# A nanobody against a DUF5615 family PIN-like protein

The target is a DUF5615 family PIN-like protein from Pseudomonadota.

Target sequence: MKFFFDNNLPPALAKALHALSEPTGHSASHLRDMFPAAIPDAEWIDALASESGWSIVTHDKLNKGLEREALRRAGLIVFFLDRGWSNHSFWDKAHNLVRWCPRIIDQSGGMRGGAAFKVPYNFSGKGQFEQVIL

Starting nanobody, numbered sequentially along the chain: QVQLVESGGGVVQAGGSLRLSCAASGSVSRIFSSAWYRQAPGNVRRLVAAIYMRSGSTNYEDSVRGRFTISRDNAENTVSLQMNSLKPEDTAIYYCNVLARSRGPRRLFKSWGQGTQVTVSS

Structure prediction before any mutation:
Amino acid sequence: MKFFFDNNLPPALAKALHALSEPTGHSASHLRDMFPAAIPDAEWIDALASESGWSIVTHDKLNKGLEREALRRAGLIVFFLDRGWSNHSFWDKAHNLVRWCPRIIDQSGGMRGGAAFKVPYNFSGKGQFEQVIL
Amino acid sequence: QVQLVESGGGVVQAGGSLRLSCAASGSVSRIFSSAWYRQAPGNVRRLVAAIYMRSGSTNYEDSVRGRFTISRDNAENTVSLQMNSLKPEDTAIYYCNVLARSRGPRRLFKSWGQGTQVTVSS
């Protein structure tokens, strides 16, 4: 699985998750490392949709009309970090995302595409998150 | 494989113009973005201009806005950078970059040119 992090998350976090994921055949990439600066969301969504196996991890800012339509049409798997993530330090976010990472990998591996999920900040139980409609 | 061939660099006096060209060849099914970056001695490589192929929209570094124009010829698989009103601070190695999809295994990849020197004398 290939995970894509948008500009709402630090590039260093994507690099850390890439290093943790690579031994098991998964990867993480950041928007800044893949695309020129200021690329419109519809453009990078279209590029990712052209290759299978991409899952997007983002804050809940990709649900504007044009961006939402691009995601729906692209048939990508999207993990939205809910509002609970907003008021935490880099290290606290990194801790919780590393905890969530195996569950996110497992969810994306069982799917063919075209799904969206909200990921709560706190991991509890077996790591449950809500599927949402784009 | 995709190769990028850059041309048009050289030495020019301040206030002058240059046009850089970058031709893409090889097994490419689609290009998603084309860009020019530059690197001055002792500095990191920085974006100068980009063109996004879906919308045709462009982005420019603030210091070149209004002076430089990026354009693309899809028929020739060529991206160009017209550089007008050149200043000594524009002196750098300029690199072409594309984000593309291969024809075989549908994989996204980035390709870089080898760079072309632009020197603007005062």
């Amino acid at each position: 699985m290939k995970f894509f992090f948008d500009n709402n998350l630090p590039p260093a976090l994507a690099k850390a998750l890439h290093a943790l994921s690579e031994p098991t055949g998964h990867s993480a990439s950041h928007l800044r490392d893949m695309f020129p600066a200021a690329i419109p969301d519809a453009e990078w969504i279209d590029a990712l949709a052209s290759e299978s196996g991409w899952s997007i991890v983002t804050h809940d800012k990709l649900n504007k009309g044009l961006e939402r339509e691009a995601l729906r049409r692209a048939g990508l798997i999207v993990f939205f970090l809910d509002r609970g993530w907003s008021n935490h330090s880099f290290w606290d976010k990194a801790h919780n995302l590393v905890r969530w990472c195996p569950r996110i990998i497992d969810q994306s591996g069982g799917m063919r595409g075209g799904a969206a999920f909200k990921v709560p900040y706190n991991f509890s139980g077996k790591g449950q998150f809500e599927q949402v409609i784009l | 494989q995709v190769q990028l061939v850059e041309s048009g660099g050289g030495v020019v006096q301040a206030g002058g113009s240059l046009r850089l060209s970058c031709a893409a060849s090889g097994s490419v099914s689609r290009i998603f973005s084309s860009a020019w970056y530059r690197q001055a001695p002792g500095n990191v490589r920085r974006l100068v201009a980009a063109i996004y192929m879906r919308s045709g929209s462009t982005n420019y570094e603030d210091s070149v806005r209004g002076r430089f124009t990026i354009s693309r010829d899809n028929a020739e698989n060529t991206v160009s950078l017209q550089m007008n009103s050149l200043k000594p601070e524009d002196t750098a190695i300029y690199y072409c970059n594309v984000l593309a999809r291969s024809r075989g295994p549908r994989r996204l990849f980035k390709s870089w040119g080898q760079g072309t020197q632009v020197t603007v004398s005062s």

The structures here are computed, so every effect on binding is a prediction rather than a measurement.

## CDR1 and CDR2 beside the target's helix

The binder's R30, in CDR1, forms a salt bridge with target D46, while S57 in CDR2 only grazes target P40. Should I expect R30G/S57E to boost binding?

Prediction: No, expect a steep decline. G30 makes no steady contact and E57 remains peripheral, although binder R54 now pairs with D46. Losing the arginine or adding negative charge near an acidic helix could each be costly.

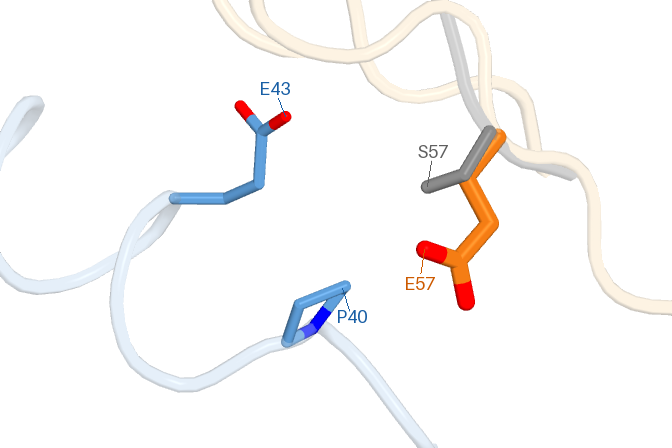
S57E near target P40 and E43, with the old side chain gray, the new one orange and target residues blue. Throughout, dashed lines are the polar contacts of just the one model drawn; the discussion ignores those that don't recur across predictions.

F32, also in the binder's CDR1, rests against target A47 and S50. What would you expect F32L to do to binding strength?

Prediction: Probably weaken it greatly. The model cannot place this variant confidently on the target. A branched leucine may fit this stretch of helix less well than a flat ring.

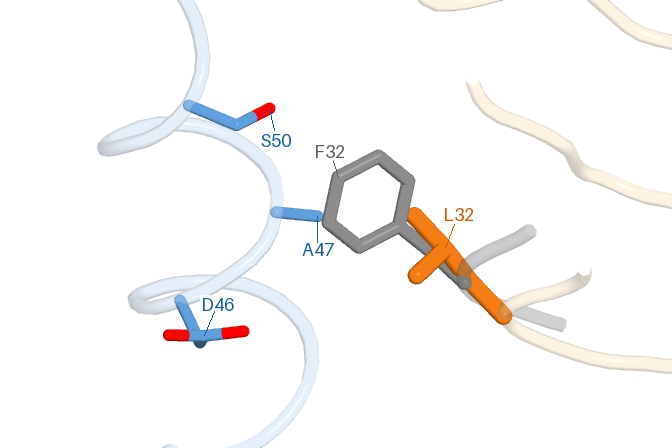
F32L with target D46, A47 and S50.

In CDR2, the binder's R54 lies against target A42, E43 and D46, close to the like-charged R73. Binder R106, in CDR3, brushes target S50 and E51. Does R54Y/R106D gain or lose affinity?

Prediction: Neither; affinity is about unchanged, and the starting design stays. Y54 keeps the packing and a backbone hydrogen bond to E43, and hydrogen-bonds to R73, while D106 remains marginal. Relief of repulsion may be offset by packing lost at target P36 and A37.

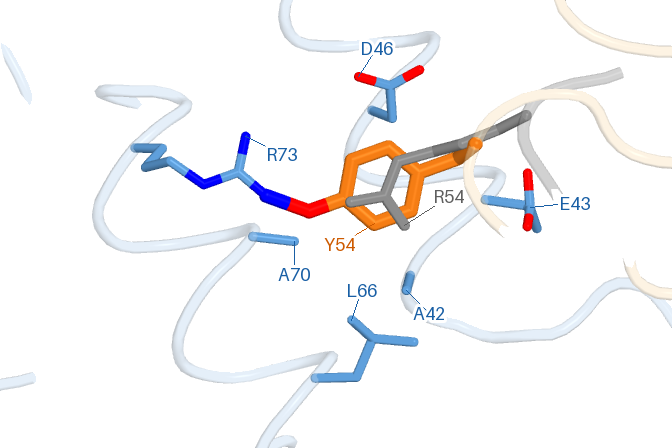
R54Y with target A42, E43, D46 and R73.

## Around target S50 and the P36–P40 loop

Binder F32 leans on target A47 and S50, and R101 in CDR3 touches S50 and hydrogen-bonds to its backbone. Does F32H/R101T show enhanced affinity over the best design so far?

Prediction: Yes, enhanced, and both mutations are carried forward. H32 keeps a ring against A47, and both H32 and T101 hydrogen-bond to S50. Compact polar groups plausibly suit this serine, though neither mutation can be credited alone.

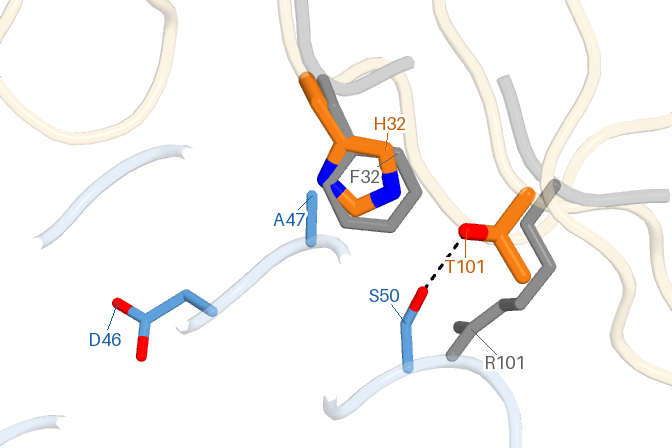
F32H/R101T with target D46, A47 and S50.

The binder's Y52, in CDR2, covers target P36, A38, I39, P40 and E43 and hydrogen-bonds to the backbone of A37 and I39. L99 in CDR3 meets target F35. Should I expect Y52L/L99Y to boost binding?

Prediction: No, expect a large decline. No reliable binding arrangement emerges. Leucine lacks tyrosine's broad face and hydroxyl, and Y99 might crowd F35, so either could be responsible.

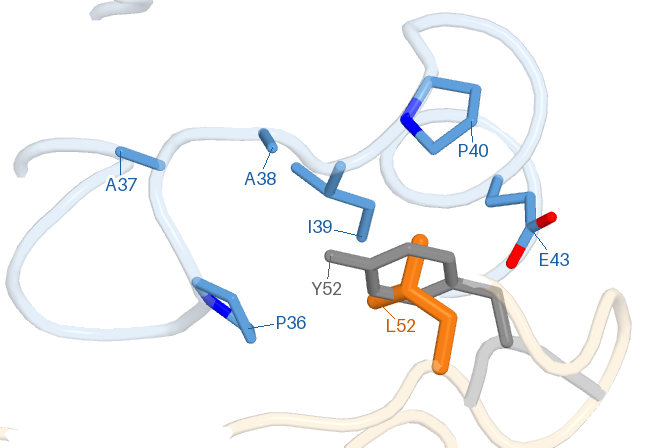
Y52L beside target P36–P40 and E43.

Binder T101 sits against target S50 and hydrogen-bonds to it. What would T101Q do to binding strength, if anything?

Prediction: Probably weaken it, so threonine stays. Q101 still hydrogen-bonds to S50, including its backbone, but binder R54 loses a salt bridge with target D46. The longer, more flexible side chain may fit less snugly.

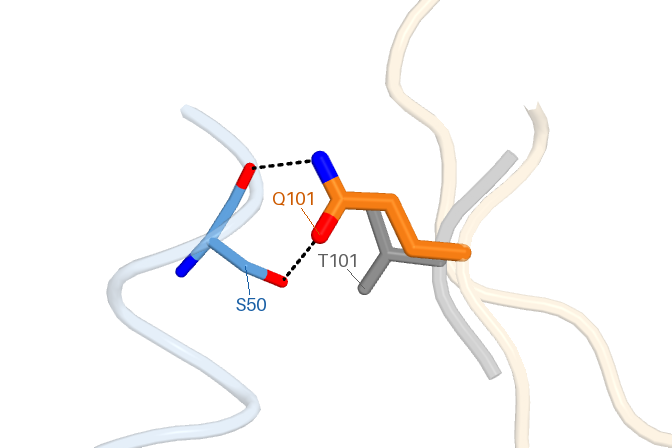
T101Q with target S50.

Binder R30 now hydrogen-bonds to the backbone of target D46, and Y52 spans the target's P36–P40 loop. Does R30L/Y52K gain or lose affinity?

Prediction: It loses a great deal. The modeled complex is too uncertain to read contacts from. Leucine cannot make R30's hydrogen bond, and lysine probably suits the largely nonpolar loop poorly.

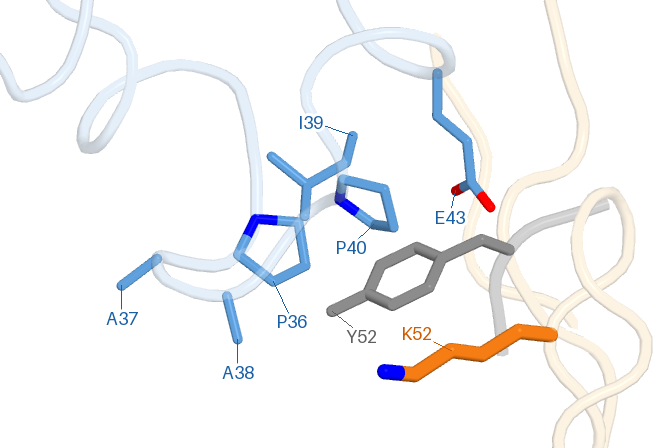
Y52K beside target P36–P40 and E43.

Binder Y52 lies along that same loop, whereas R106 hardly reaches target S50 and E51. Does Y52I/R106L show enhanced affinity over the best design so far?

Prediction: No, greatly diminished. Again the model finds no convincing placement. Since R106 makes so little contact, the missing tyrosine is the likelier cause.

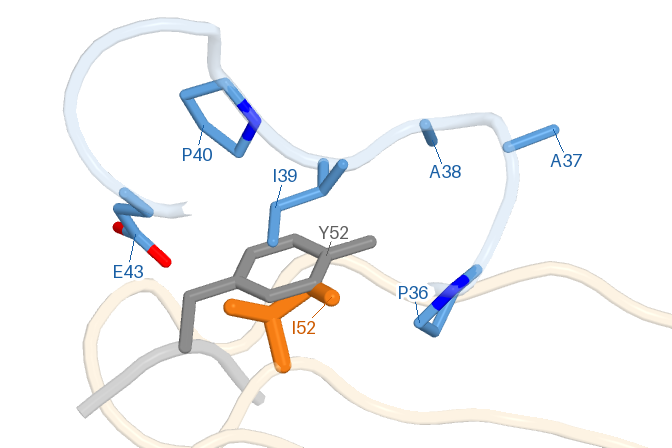
Y52I beside target P36–P40 and E43.

## CDR2 and CDR3 across the target's loop and helices

In CDR2, binder N59 touches target A38 and hydrogen-bonds to the backbone of A37. In CDR3, K110 hydrogen-bonds to the backbone of target D33. Should I expect N59Y/K110N to boost binding?

Prediction: Yes, a boost is likely, and this becomes the best design so far. Y59 rests on A38 without the hydrogen bond, while N110 bonds to the backbone of target M34. The ring may cover A38 better, or the shorter asparagine may form a steadier bond; this variant cannot separate the two.

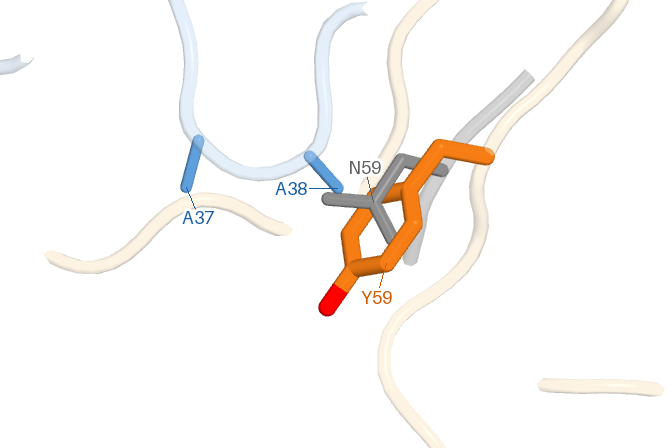
N59Y with target A37 and A38.

Binder R54 contacts target E43 and forms a salt bridge with D46, while R107 in CDR3 skims target E51. What would you expect R54Y/R107I to do to binding strength?

Prediction: Probably nothing, so neither is kept. Y54 lies against target A42, E43 and D46 and retains the backbone hydrogen bond to E43; I107 stays at the margin. Ring packing may compensate for the salt bridge.

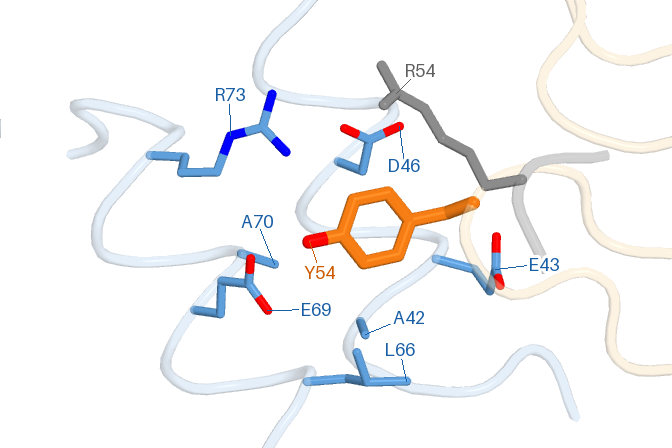
R54Y with target A42, E43, D46 and R73.

Next to the peripheral R107, the binder's L108 nestles against target F35 and A47, its backbone hydrogen-bonded to E51. Does R107Y/L108F gain or lose affinity?

Prediction: It loses affinity by a wide margin. Y107 still only skims E51, while F108 keeps leucine's contacts and also reaches target M34, L48 and W54. These contacts do not explain the loss, though the larger ring could strain the fit.

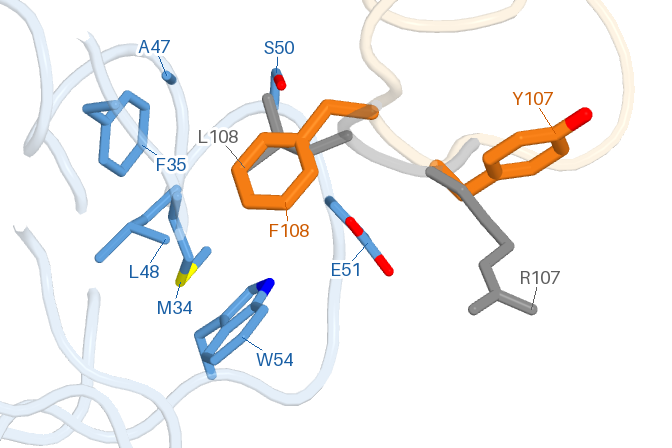
R107Y/L108F with target M34, F35, A47, L48, E51 and W54.

Binder Y52 currently covers target P36, I39, P40 and E43 and hydrogen-bonds to the backbone of A37. Does Y52M show enhanced affinity over the best design so far?

Prediction: No, sharply diminished. M52 reaches P36, I39 and E43 but loses P40 and the hydrogen bond, and binder R54 loses its backbone bond to E43. This single mutation suggests that a flexible hydrophobic chain cannot replace the tyrosine, which may also steady CDR2.

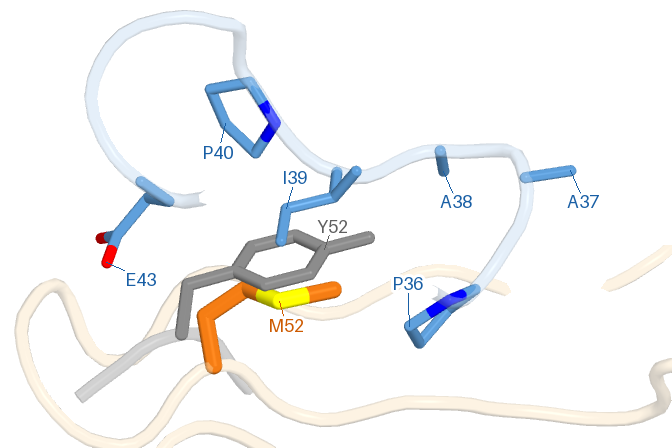
Y52M beside target P36–P40 and E43.

## Contacts from target F35 to D46

The binder's S33, in CDR1, makes only glancing contact with target P36 at this stage. Should I expect S33V to boost binding?

Prediction: Yes, a boost is likely, and V33 is carried forward. It packs against P36, where its small nonpolar branches probably suit the proline ring better than a hydroxyl does.

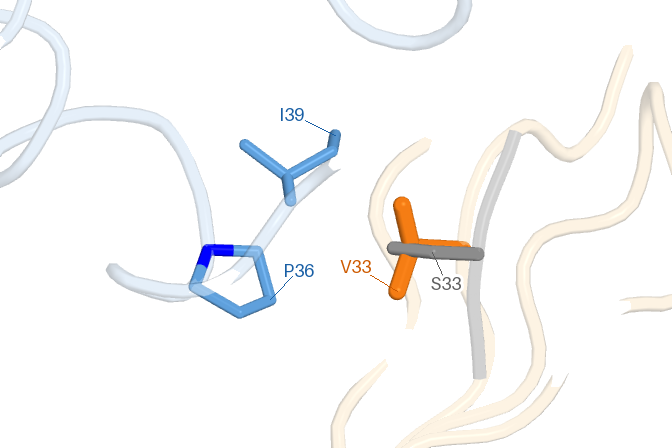
S33V with target P36 and I39.

Binder L99 presses on target F35, and R106 sits at the fringe by target S50 and E51. What would L99V/R106G do to binding strength, if anything?

Prediction: Probably nothing, and neither is adopted. V99 still meets F35, G106 stays marginal, and binder L108 picks up contact with target M34 and E51. A smaller aliphatic residue appears sufficient at position 99.

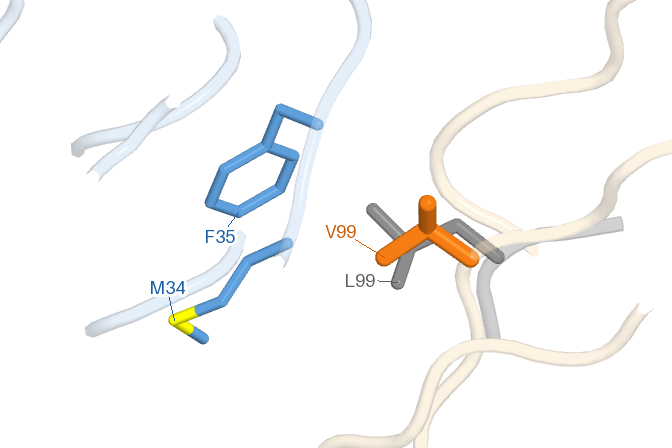
L99V with target M34 and F35.

Binder Y59 rests on target A38. Does the reversion Y59N gain or lose affinity?

Prediction: Neither; affinity is about unchanged, and Y59 stays. N59 only brushes target A38 and I39, so the ring seems dispensable here. That hints that K110N drove the earlier gain, although V33 has since changed the background.

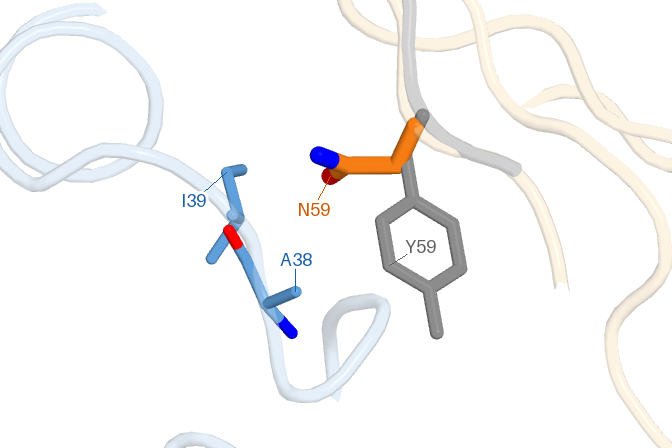
Y59N with target A38 and I39.

Binder R54 lies along target A42, E43 and D46, now salt-bridged to E43. Its neighbor S55 hydrogen-bonds to E43 through both backbone and side chain. Does R54Y/S55T show enhanced affinity over the best design so far?

Prediction: No, comparable, so neither is kept. Y54 loses the salt bridge but lies against target A42, D46 and A70, and T55 adds packing on E43. Both preserve the hydrogen bonds to E43, which may matter more than the charge.

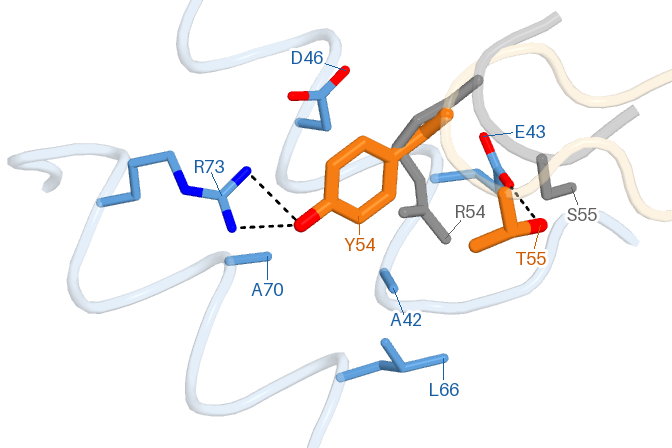
R54Y/S55T with target A42, E43, D46, A70 and R73.

## The whole interface

The best design overall carries F32H/S33V/N59Y/R101T/K110N. It is predicted to bind far better than the starting nanobody, with a confidently modeled interface.

Final sequence: QVQLVESGGGVVQAGGSLRLSCAASGSVSRIHVSAWYRQAPGNVRRLVAAIYMRSGSTYYEDSVRGRFTISRDNAENTVSLQMNSLKPEDTAIYYCNVLATSRGPRRLFNSWGQGTQVTVSS

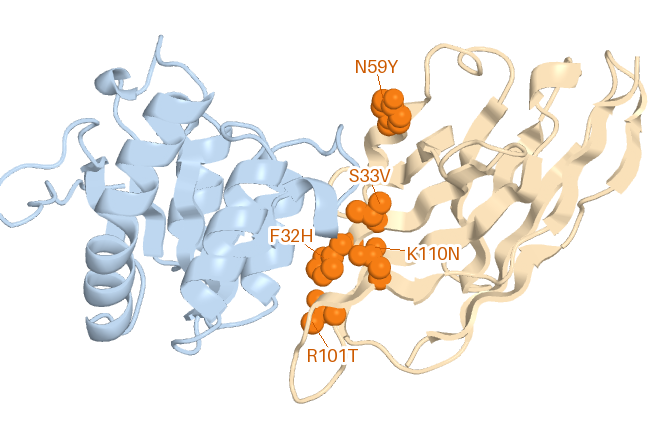
The final complex, with the target pale blue, the binder pale orange and side chains that differ from the start as orange spheres.

What does this target want from a binder?

On the target's F35–P40 loop, the predictions favor close nonpolar packing: valine at binder position 33 against P36, leucine or valine at 99 against F35, and above all tyrosine at 52. Every variant replacing Y52 fares far worse, even though its hydrogen bonds to the loop are absent from the final model.

Along the target's helix, they favor H32 together with T101 at S50, R30 facing D46, and L108 against A47 and L48. Binder positions 54 and 55 hydrogen-bond to target E43, with arginine or tyrosine apparently acceptable at 54 and serine or threonine at 55. N110, bonded to the backbone of target M34, is a plausible contributor, while binder positions 59 and 106 look permissive.

The predictions argue against leucine at binder position 32, glutamine at 101 and the aromatic pair R107Y/L108F. Replacing R30 also looks risky, though it is only tested alongside other mutations. Extra contacts alone are no assurance of better predicted binding.